The target is alkaline shock protein 23 from an Erysipelotrichia bacterium.

Target sequence: METKSKTKTKPITSNEKKSDKPLTIKPVTIKELIAAIGKIALSCYGVTKLQSKHLYELNKKNMNLDDSIEVSYRPDKTYNFRVYISIAPQLKLTEVLSEVQKRIKYEIEMAYKIKIRKIDVYAQNIE

Starting nanobody, numbered sequentially along the chain: EVQLVESGGGLVQPGGSLRLSCAASGGDFSLGSIGWFRQAPGKEREFVAAIRQSLGKIAYADSVKGRFTISADNSKNTAYLQMNSLKPEDTAVYYCAKENSPNGLDWGQGTLVTVSS

Modelled complex:
């Protein structure tokens, strides 16, 4: 008998549960959220790569997904996200940023059943 | 904008310990990084320690590794710097800094640490 929880990112509502087997669902982790947000952001039109800067990253490159996306879980059980991206030239910044924000909100809330309070998207570079 | 208030500085003998606190208000304490810098008389401000809040990644300057420990309590919007095995060269004004946006740091007013026999 399998006791492992399924960790699929697909919405569970579209996949009818097996008869009579209870399913235990683990809370999403910060690391899982960072990975999912990064994939969504990189899939958006006009986004070329992820970037970030933090006060302790003196001479290090900021090209890692873990360094470009920040997740805060609040006492009221909602989430704040901060995402740093580079954008292709000759695009309208506000349209690119708005689309990234909208897709993250929609897809993450659908996939993980969490409540997002705020998503800040920063364009760090144009390339 | 984030307001930061440091406390816990003072006079201590070499080999002693102090614990600094940095209470933050405003902004989202749990995003970005929070950390400590110090400035000794006649010297440039230098990095001491920081926490990247989202994943709890911690960095220390080489000169303090193994002696200083940074921590944060997000329920109190407060960061701490535990300073052990203090040396005269640790004498400085210690500043708390909070990264609130990609373009800037918010700074406290500083707390003086003097390590002297």
């Amino acid at each position: 008998m399998e006791t492992k929880s399924k960790t699929k990112t697909k919405p569970i509502t579209s996949n009818e549960k097996k008869s009579d087997k209870p399913l235990t669902i683990k809370p999403v982790t910060i690391k899982e959220l960072i990975a999912a947000i990064g994939k969504i952001a990189l899939s958006c039109y006009g986004v070329t790569k992820l970037q970030s800067k933090h006060l302790y990253e003196l001479n290090k490159k900021n090209m890692n997904l873990d360094d470009s996306i920040e997740v805060s879980y609040r006492p009221d059980k909602t989430y704040n996200f901060r995402v740093y991206i580079s954008i292709a030239p000759q695009l309208k910044l506000t349209e690119v940023l708005s689309e990234v924000q909208k897709r993250i909100k929609y897809e993450i809330e659908m996939a993980y059943k969490i409540k997002i309070r705020k998503i800040d998207v920063y364009a760090q570079n144009i390339e | 904008e984030v307001q930061l208030v440091e406390s816990g500085g003072g006079l201590v003998q070499p080999g002693g310990s102090l614990r600094l606190s940095c209470a933050a208000s405003g902004g989202d304490f749990s995003l970005g990084s929070i950390g400590w810098f110090r400035q000794a008389p006649g010297k440039e401000r230098e990095f001491v320690a920081a926490i990247r809040q989202s994943l709890g990644k911690i960095a220390y300057a080489d000169s303090v590794k193994g002696r200083f420990t940074i921590s944060a309590d997000n329920s109190k919007n407060t960061a701490y710097l535990q300073m052990n095995s203090l040396k005269p060269e640790d004498t400085a004004v210690y500043y708390c800094a909070k990264e609130n946006s990609p373009n800037g740091l918010d700074w406290g007013q500083g707390t003086l640490v003097t390590v002297s026999s």

All structures and outcomes here are computational, so each verdict comes from a prediction and none from an assay.

The first design is R52Y+L55F+E99Y. In the binder, CDR2's Arg52 forms a salt bridge with target Asp67 and hydrogen bonds to target His54, while Leu55 rests on target Ile34 and Asp66. CDR3's Glu99 lies against target Lys53, near the like-charged Glu70. Predicted call: far worse. The model cannot place this binder reliably. Losing the salt bridge or crowding in three aromatic rings could be responsible.

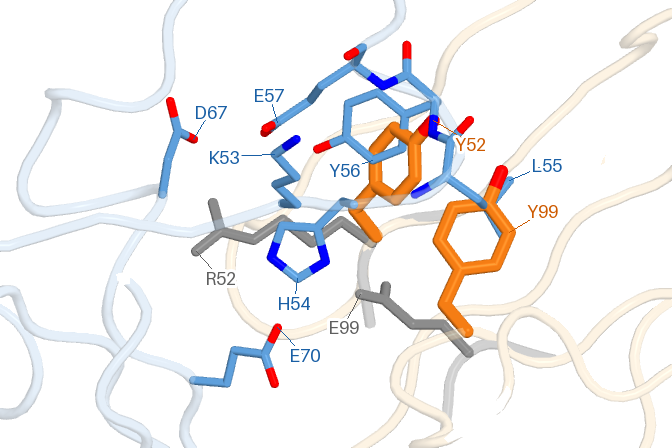
R52Y and E99Y overlaid on the parent pose near target Lys53, Asp67 and Glu70, with old side chains gray, new ones orange and target residues blue. Here and below, any dashes link polar atoms that lie close in one sampled model; the text follows the consensus of the predictions, so the two can differ.

D28S+G32P+S33V changes CDR1, where Asp28 hydrogen bonds to target Ser72 and Asn80, the Gly32 backbone bonds to target Glu70, and Ser33 touches target Leu55. The resulting complex is likely far looser than with the parent sequence. No dependable pose emerges. Proline has no backbone NH to donate, which makes G32P one suspect among the three.

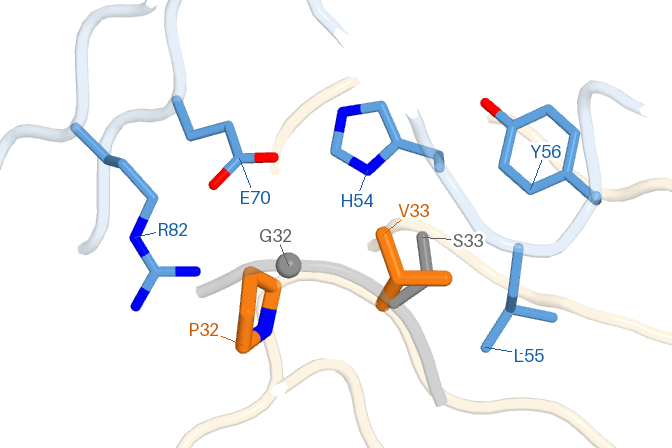
S33V and G32P overlaid on the parent pose beside target Leu55, Glu70 and Arg82.

G32R alone replaces the glycine whose backbone bonds to target Glu70. Set against the parent sequence, its predicted binding is far inferior. Its placement is uncertain, but the loop probably sits too close to the target here for a large side chain, even beside an acidic partner.

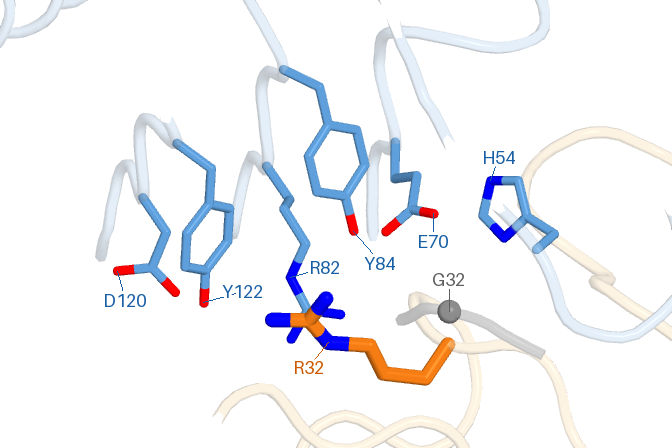
G32R overlaid on the parent pose among target Glu70, Arg82 and Tyr84.

S30R replaces a CDR1 serine that only grazes target Val71 and Ser72. Predicted call: better. Arg30 lies along target Ser72 and Pro75 and hydrogen bonds to the Tyr73 backbone, while binder Asp28 gains a salt bridge with target Arg74. The longer side chain seems to reach surface that serine leaves unused. This becomes the parent sequence.

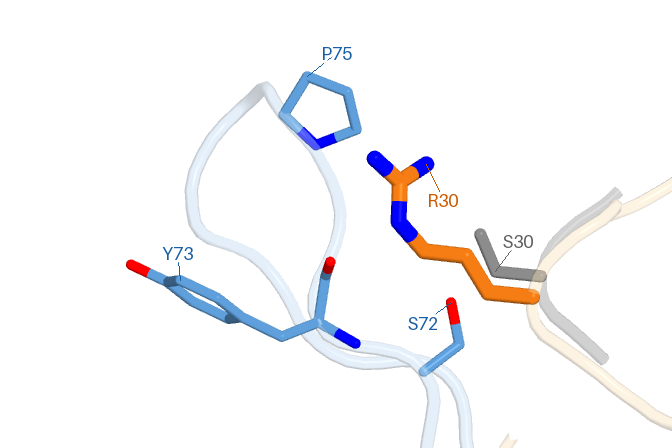
S30R beside target Ser72, Tyr73 and Pro75.

R30G+L31Y+E99Q changes that arginine, the Glu99 beside target Lys53, and CDR1's Leu31, which covers target Glu70, Val71, Ser72 and Arg82. This complex is likely much looser than the parent's. With no trustworthy pose, the cause is open, though tyrosine may be too bulky for the leucine's spot on the strands.

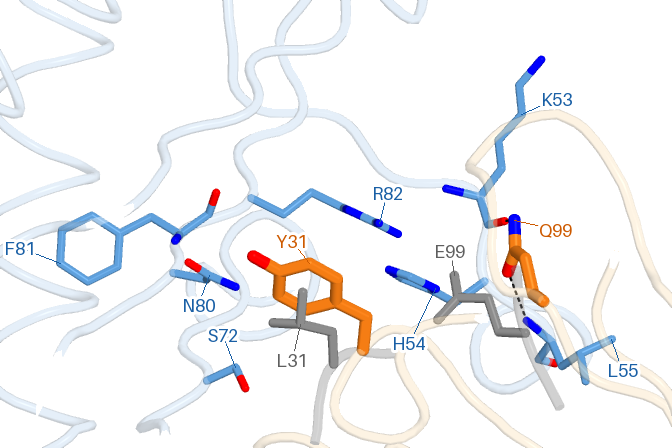
L31Y and E99Q with target Lys53, Ser72 and Arg82.

R52K swaps an arginine that now forms salt bridges with target Asp67 and Glu70 and bonds to the target backbone at Lys53 and Asp67. Predicted binding is about the same as for the parent sequence, which stays. Lys52 keeps the Glu70 bridge and touches target Leu65 and Asp67. Positive charge may matter more here than arginine's extra hydrogen bonds.

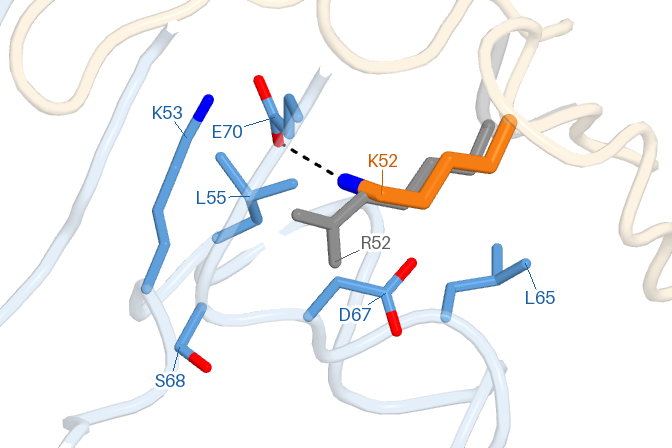
R52K near target Leu65, Asp67 and Glu70.

L31R+S54L+S101N alters three loops. Leu31 covers the target strands, CDR2's Ser54 touches target Glu70 and bonds to the Val71 backbone, and CDR3's Ser101 bonds to target Tyr122. Predicted call: far worse. The binder finds no convincing position. Leucine cannot replace the serine hydroxyl, and the new Arg31 might repel target Arg82.

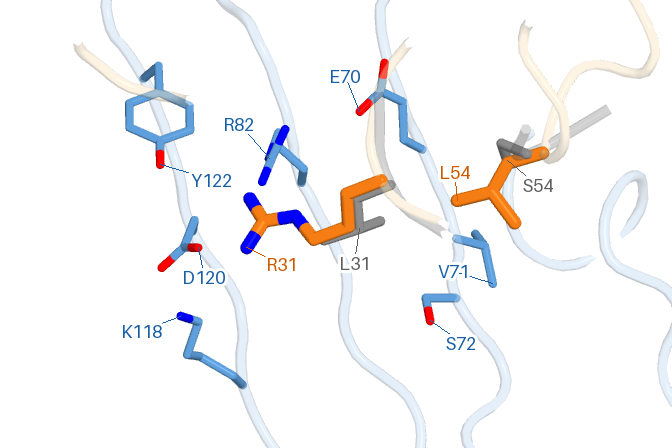
L31R and S54L overlaid on the parent pose near target Glu70, Val71 and Arg82.

S33N enlarges the CDR1 serine touching target Leu55. The complex is likely looser than with the parent sequence. Asn33 additionally reaches target Leu65, and binder Arg52 gains a bond to the target Ile69 backbone, but binder Ser54 loses its hold on target Glu70 and Val71. The extra bulk may nudge CDR2 off the strand.

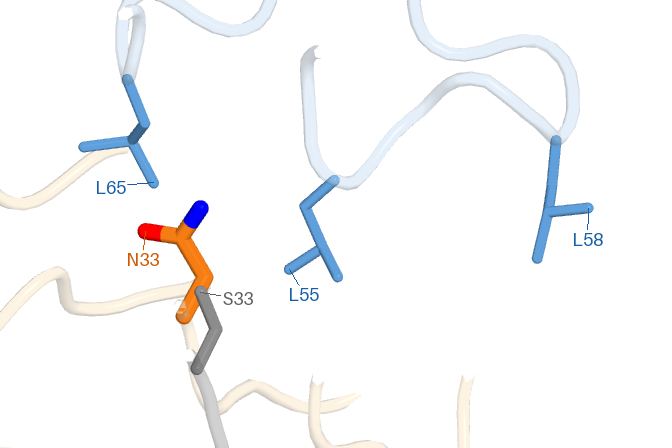
S33N beside target Leu55, Leu58 and Leu65.

Next is R52F+L55N+P102E. Arg52 pairs with target Asp67 and Glu70, binder Leu55 rests on target Ile34, and CDR3's Pro102 lies against target Tyr122 with a backbone bond to Lys53. Against the parent sequence, modelled binding is inferior. Phe52 touches target Tyr56 and both acids but cannot form salt bridges. Asn55 trades target Ile34 for a bond to the Asp66 backbone, and Glu102 hardly reaches target Tyr122. Any of these losses could contribute.

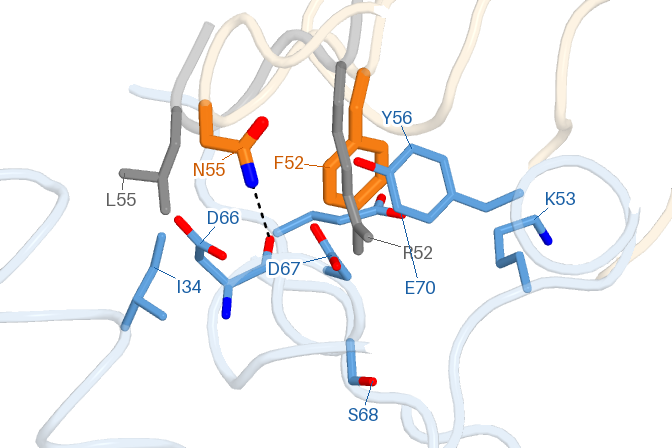
R52F and L55N among target Ile34, Tyr56, Asp66, Asp67 and Glu70.

R52K+N100R changes the arginine at those two target acids along with CDR3's Asn100, which has no lasting target contact. Predicted call: better. Lys52 pairs with target Glu70, and the Arg100 backbone bonds to target Lys53. Binder Ser101 gains target Arg82 and binder Leu55 gains target Lys31, though binder Lys57 loses its salt bridge to target Asp67. Since R52K alone was neutral, N100R probably supplies the gain, perhaps by reseating CDR3. Both mutations enter the parent sequence.

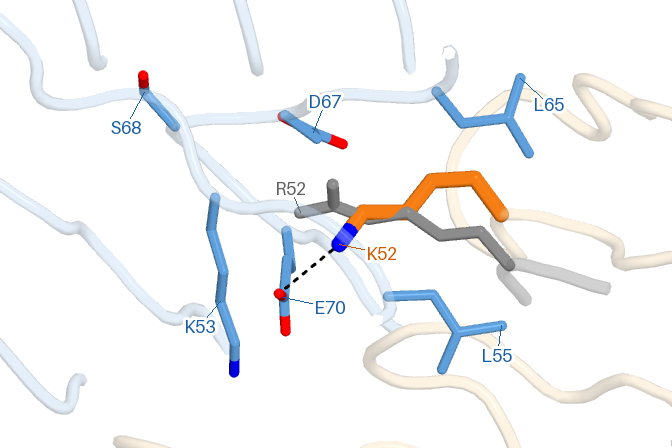
R52K with target Lys53, Asp67 and Glu70.

D28W+S54I+S101T replaces three polar residues. Asp28 holds target Ser72, Arg74 and Asn80, Ser54 bonds to the target Val71 backbone, and Ser101 now bonds to target Lys53, Arg82 and Tyr84. The complex is likely far looser than the parent's. Its geometry is unresolved, but neither tryptophan nor isoleucine can reproduce the polar contacts it displaces.

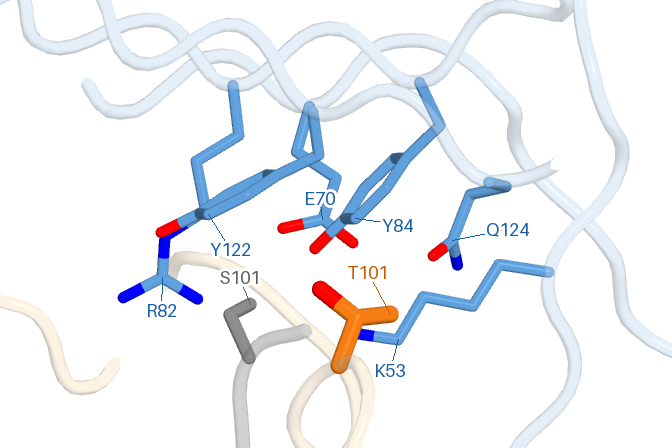
S101T overlaid on the parent pose near target Lys53, Arg82 and Tyr84.

L31I+L55Y+S101Y changes the binder leucine on the target strands, the one on the target helix at Lys31 and Ile34, and that same Ser101. Compared with the parent sequence, predicted binding is far inferior. No reliable arrangement appears, possibly because the tyrosines overfill sites suited to smaller residues.

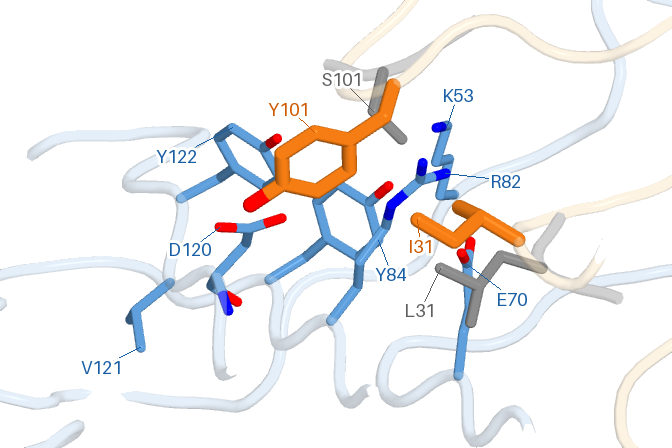
S101Y and L31I overlaid on the parent pose near target Glu70, Arg82 and Tyr122.

S54K+E99R replaces the serine bonded to target Val71 and the glutamate near target Glu70, which now forms a salt bridge with target Lys53. Predicted call: far worse. The model settles on no clear pose. Reversing the charge could relieve repulsion from target Glu70, but would introduce it at Lys53, and the serine hydroxyl goes too.

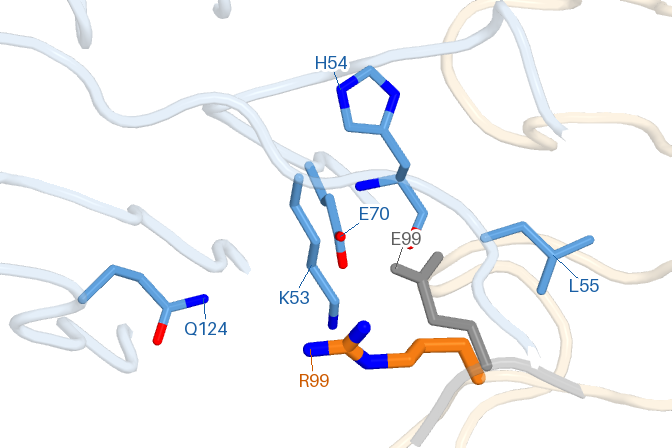
E99R overlaid on the parent pose near target Lys53 and Glu70.

R30S+I51M changes the arginine spanning target Ser72, Tyr73 and Pro75, plus CDR2's Ile51, which has no persistent target contact. This complex is likely much looser than the parent's. Ser30 keeps only target Ser72, and Met51 makes no steady contact either. The lost arginine contacts may contribute, but methionine could also disturb the binder's own packing.

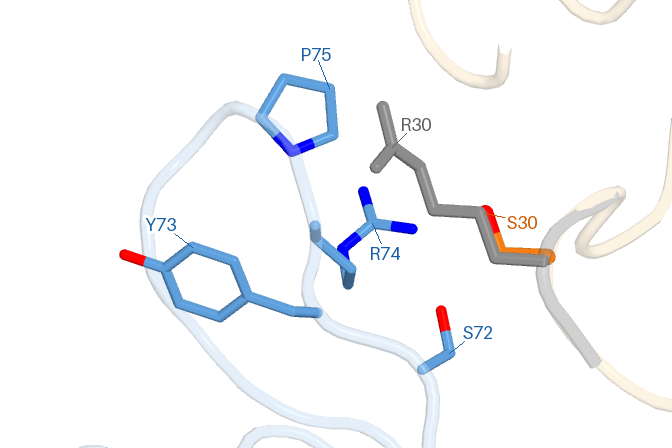
R30S beside target Ser72, Tyr73 and Pro75.

D28S+S54Y+E99Q alters the binder's links to target Arg74, Val71 and Lys53, respectively. Next to the parent sequence, computed binding is far inferior. There is no credible pose to inspect, but giving up two salt bridges while putting a ring in a serine's place is plausibly costly.

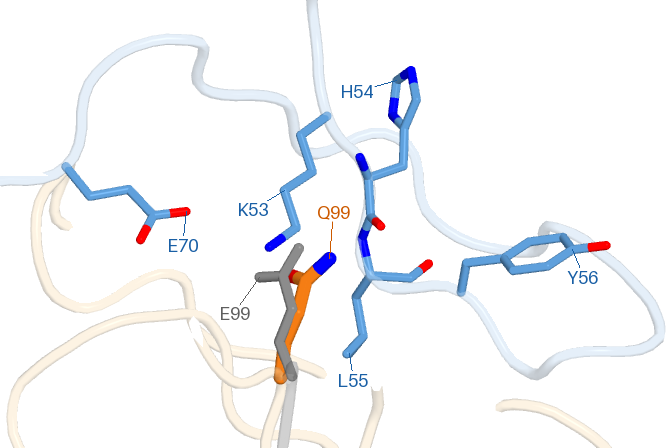
E99Q overlaid on the parent pose near target Lys53, Leu55 and Glu70.

In R30G+K57R+P102R, the outgoing Arg30 spans target Ser72 to Pro75, CDR2's Lys57 just brushes target Leu65, and Pro102 lies against target Tyr122. Predicted call: better. Arg57 forms a salt bridge with target Asp67, and Arg102 stays against target Tyr122. Binder Ser101 rearranges, bonding to target Tyr122 and, through its backbone, Tyr84, while losing its Arg82 bond. Gly30 makes little contact, so arginine is dispensable there in this setting. The restored bridge is a plausible benefit, though no mutation is isolated. All three join the parent sequence.

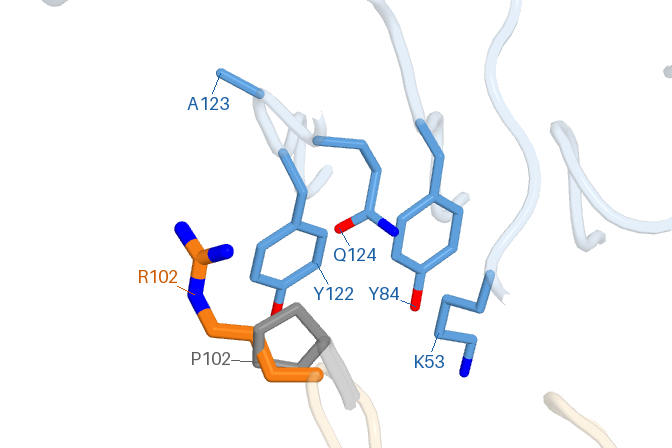
P102R near target Lys53, Tyr84 and Tyr122.

G30I+L55N replaces the glycine skimming target Val71 and Ser72 and the binder leucine now nestled against target Ile30, Lys31 and Ile34. The complex is likely looser than with the parent sequence. Binder Ile30 touches target Ser72, and Asn55 turns to hydrogen bond with target Asp66 and Asp67. The pose shifts, separating binder Leu31 and Ser54 from target Val71 and framework Phe37 from target Leu58. The new polar bonds may not repay the lost hydrophobic contact.

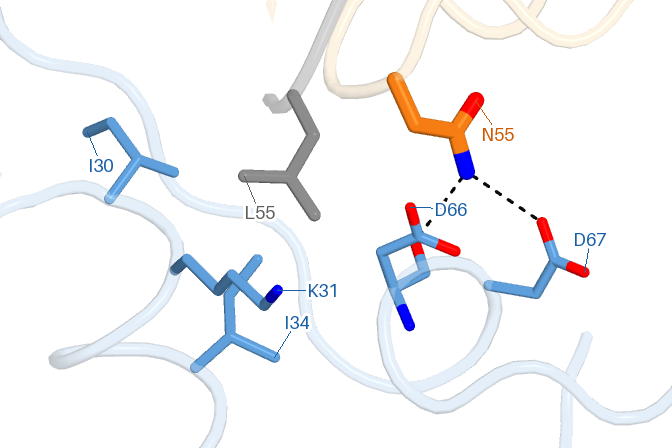
L55N among target Ile30, Lys31, Ile34, Asp66 and Asp67.

G30R+L31A+S101G changes that lightly engaged glycine, the Leu31 covering target Glu70 to Ser72 and Arg82, and the Ser101 beside target Arg82, Tyr84 and Tyr122. Against the parent sequence, predicted binding is far inferior. The model offers no firm placement. Since Arg30 helped earlier, trimming two well-connected side chains is the likelier cause.

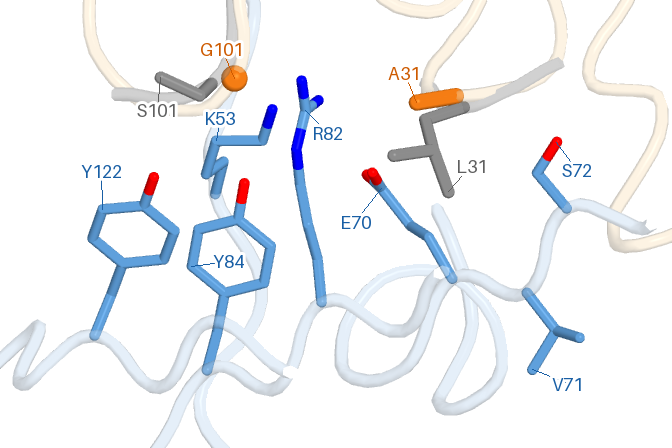
L31A and S101G overlaid on the parent pose near target Val71, Arg82, Tyr84 and Tyr122.

The best design overall comes from R30G+K57R+P102R and differs from the start by S30G+R52K+K57R+N100R+P102R. It is predicted to bind far better than the starting nanobody, with a confidently modelled interface.

Final sequence: EVQLVESGGGLVQPGGSLRLSCAASGGDFGLGSIGWFRQAPGKEREFVAAIKQSLGRIAYADSVKGRFTISADNSKNTAYLQMNSLKPEDTAVYYCAKERSRNGLDWGQGTLVTVSS

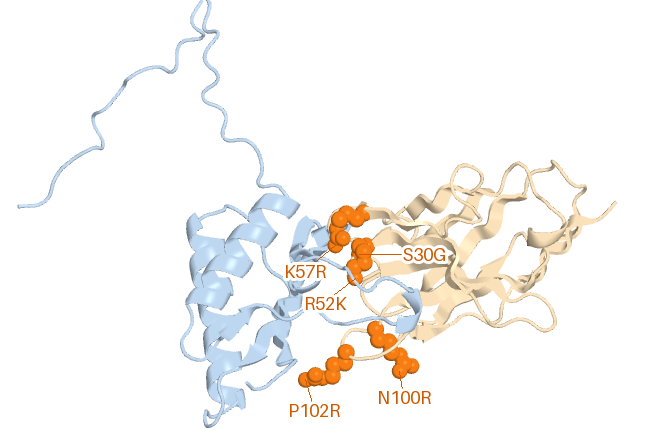
The whole final complex, with the target pale blue, the binder pale orange and side chains that differ from the start as orange spheres.

The predictions favor a binder that fits closely along the target's Glu70 to Ser72 strand, using leucine at binder position 31, glycine at 32 and serines at 33 and 54. Binder Asp28 adds polar links to target Ser72, Arg74 and Asn80. Position 30 is more permissive, with arginine or glycine appearing in improved designs.

Around target Asp67 and Glu70, the predictions favor positive residues at binder positions 52 and 57. Hydrophobic contact comes from binder Leu55 on the target's Ile30 to Ile34 helix, and from framework Phe37 and Phe47 on target Leu58. In CDR3, the favored arrangement has Glu99 paired with target Lys53, a small Ser101 bonded to target Tyr84 and Tyr122, and arginines at 100 and 102.

The clearest things to avoid are arginine at binder position 32 and asparagine at 33, each predicted to hurt on its own. Every design replacing binder Asp28, Leu31, Ser54, Leu55, Glu99 or Ser101 also fares worse in the predictions, but those mutations always come in groups, so their individual costs remain uncertain.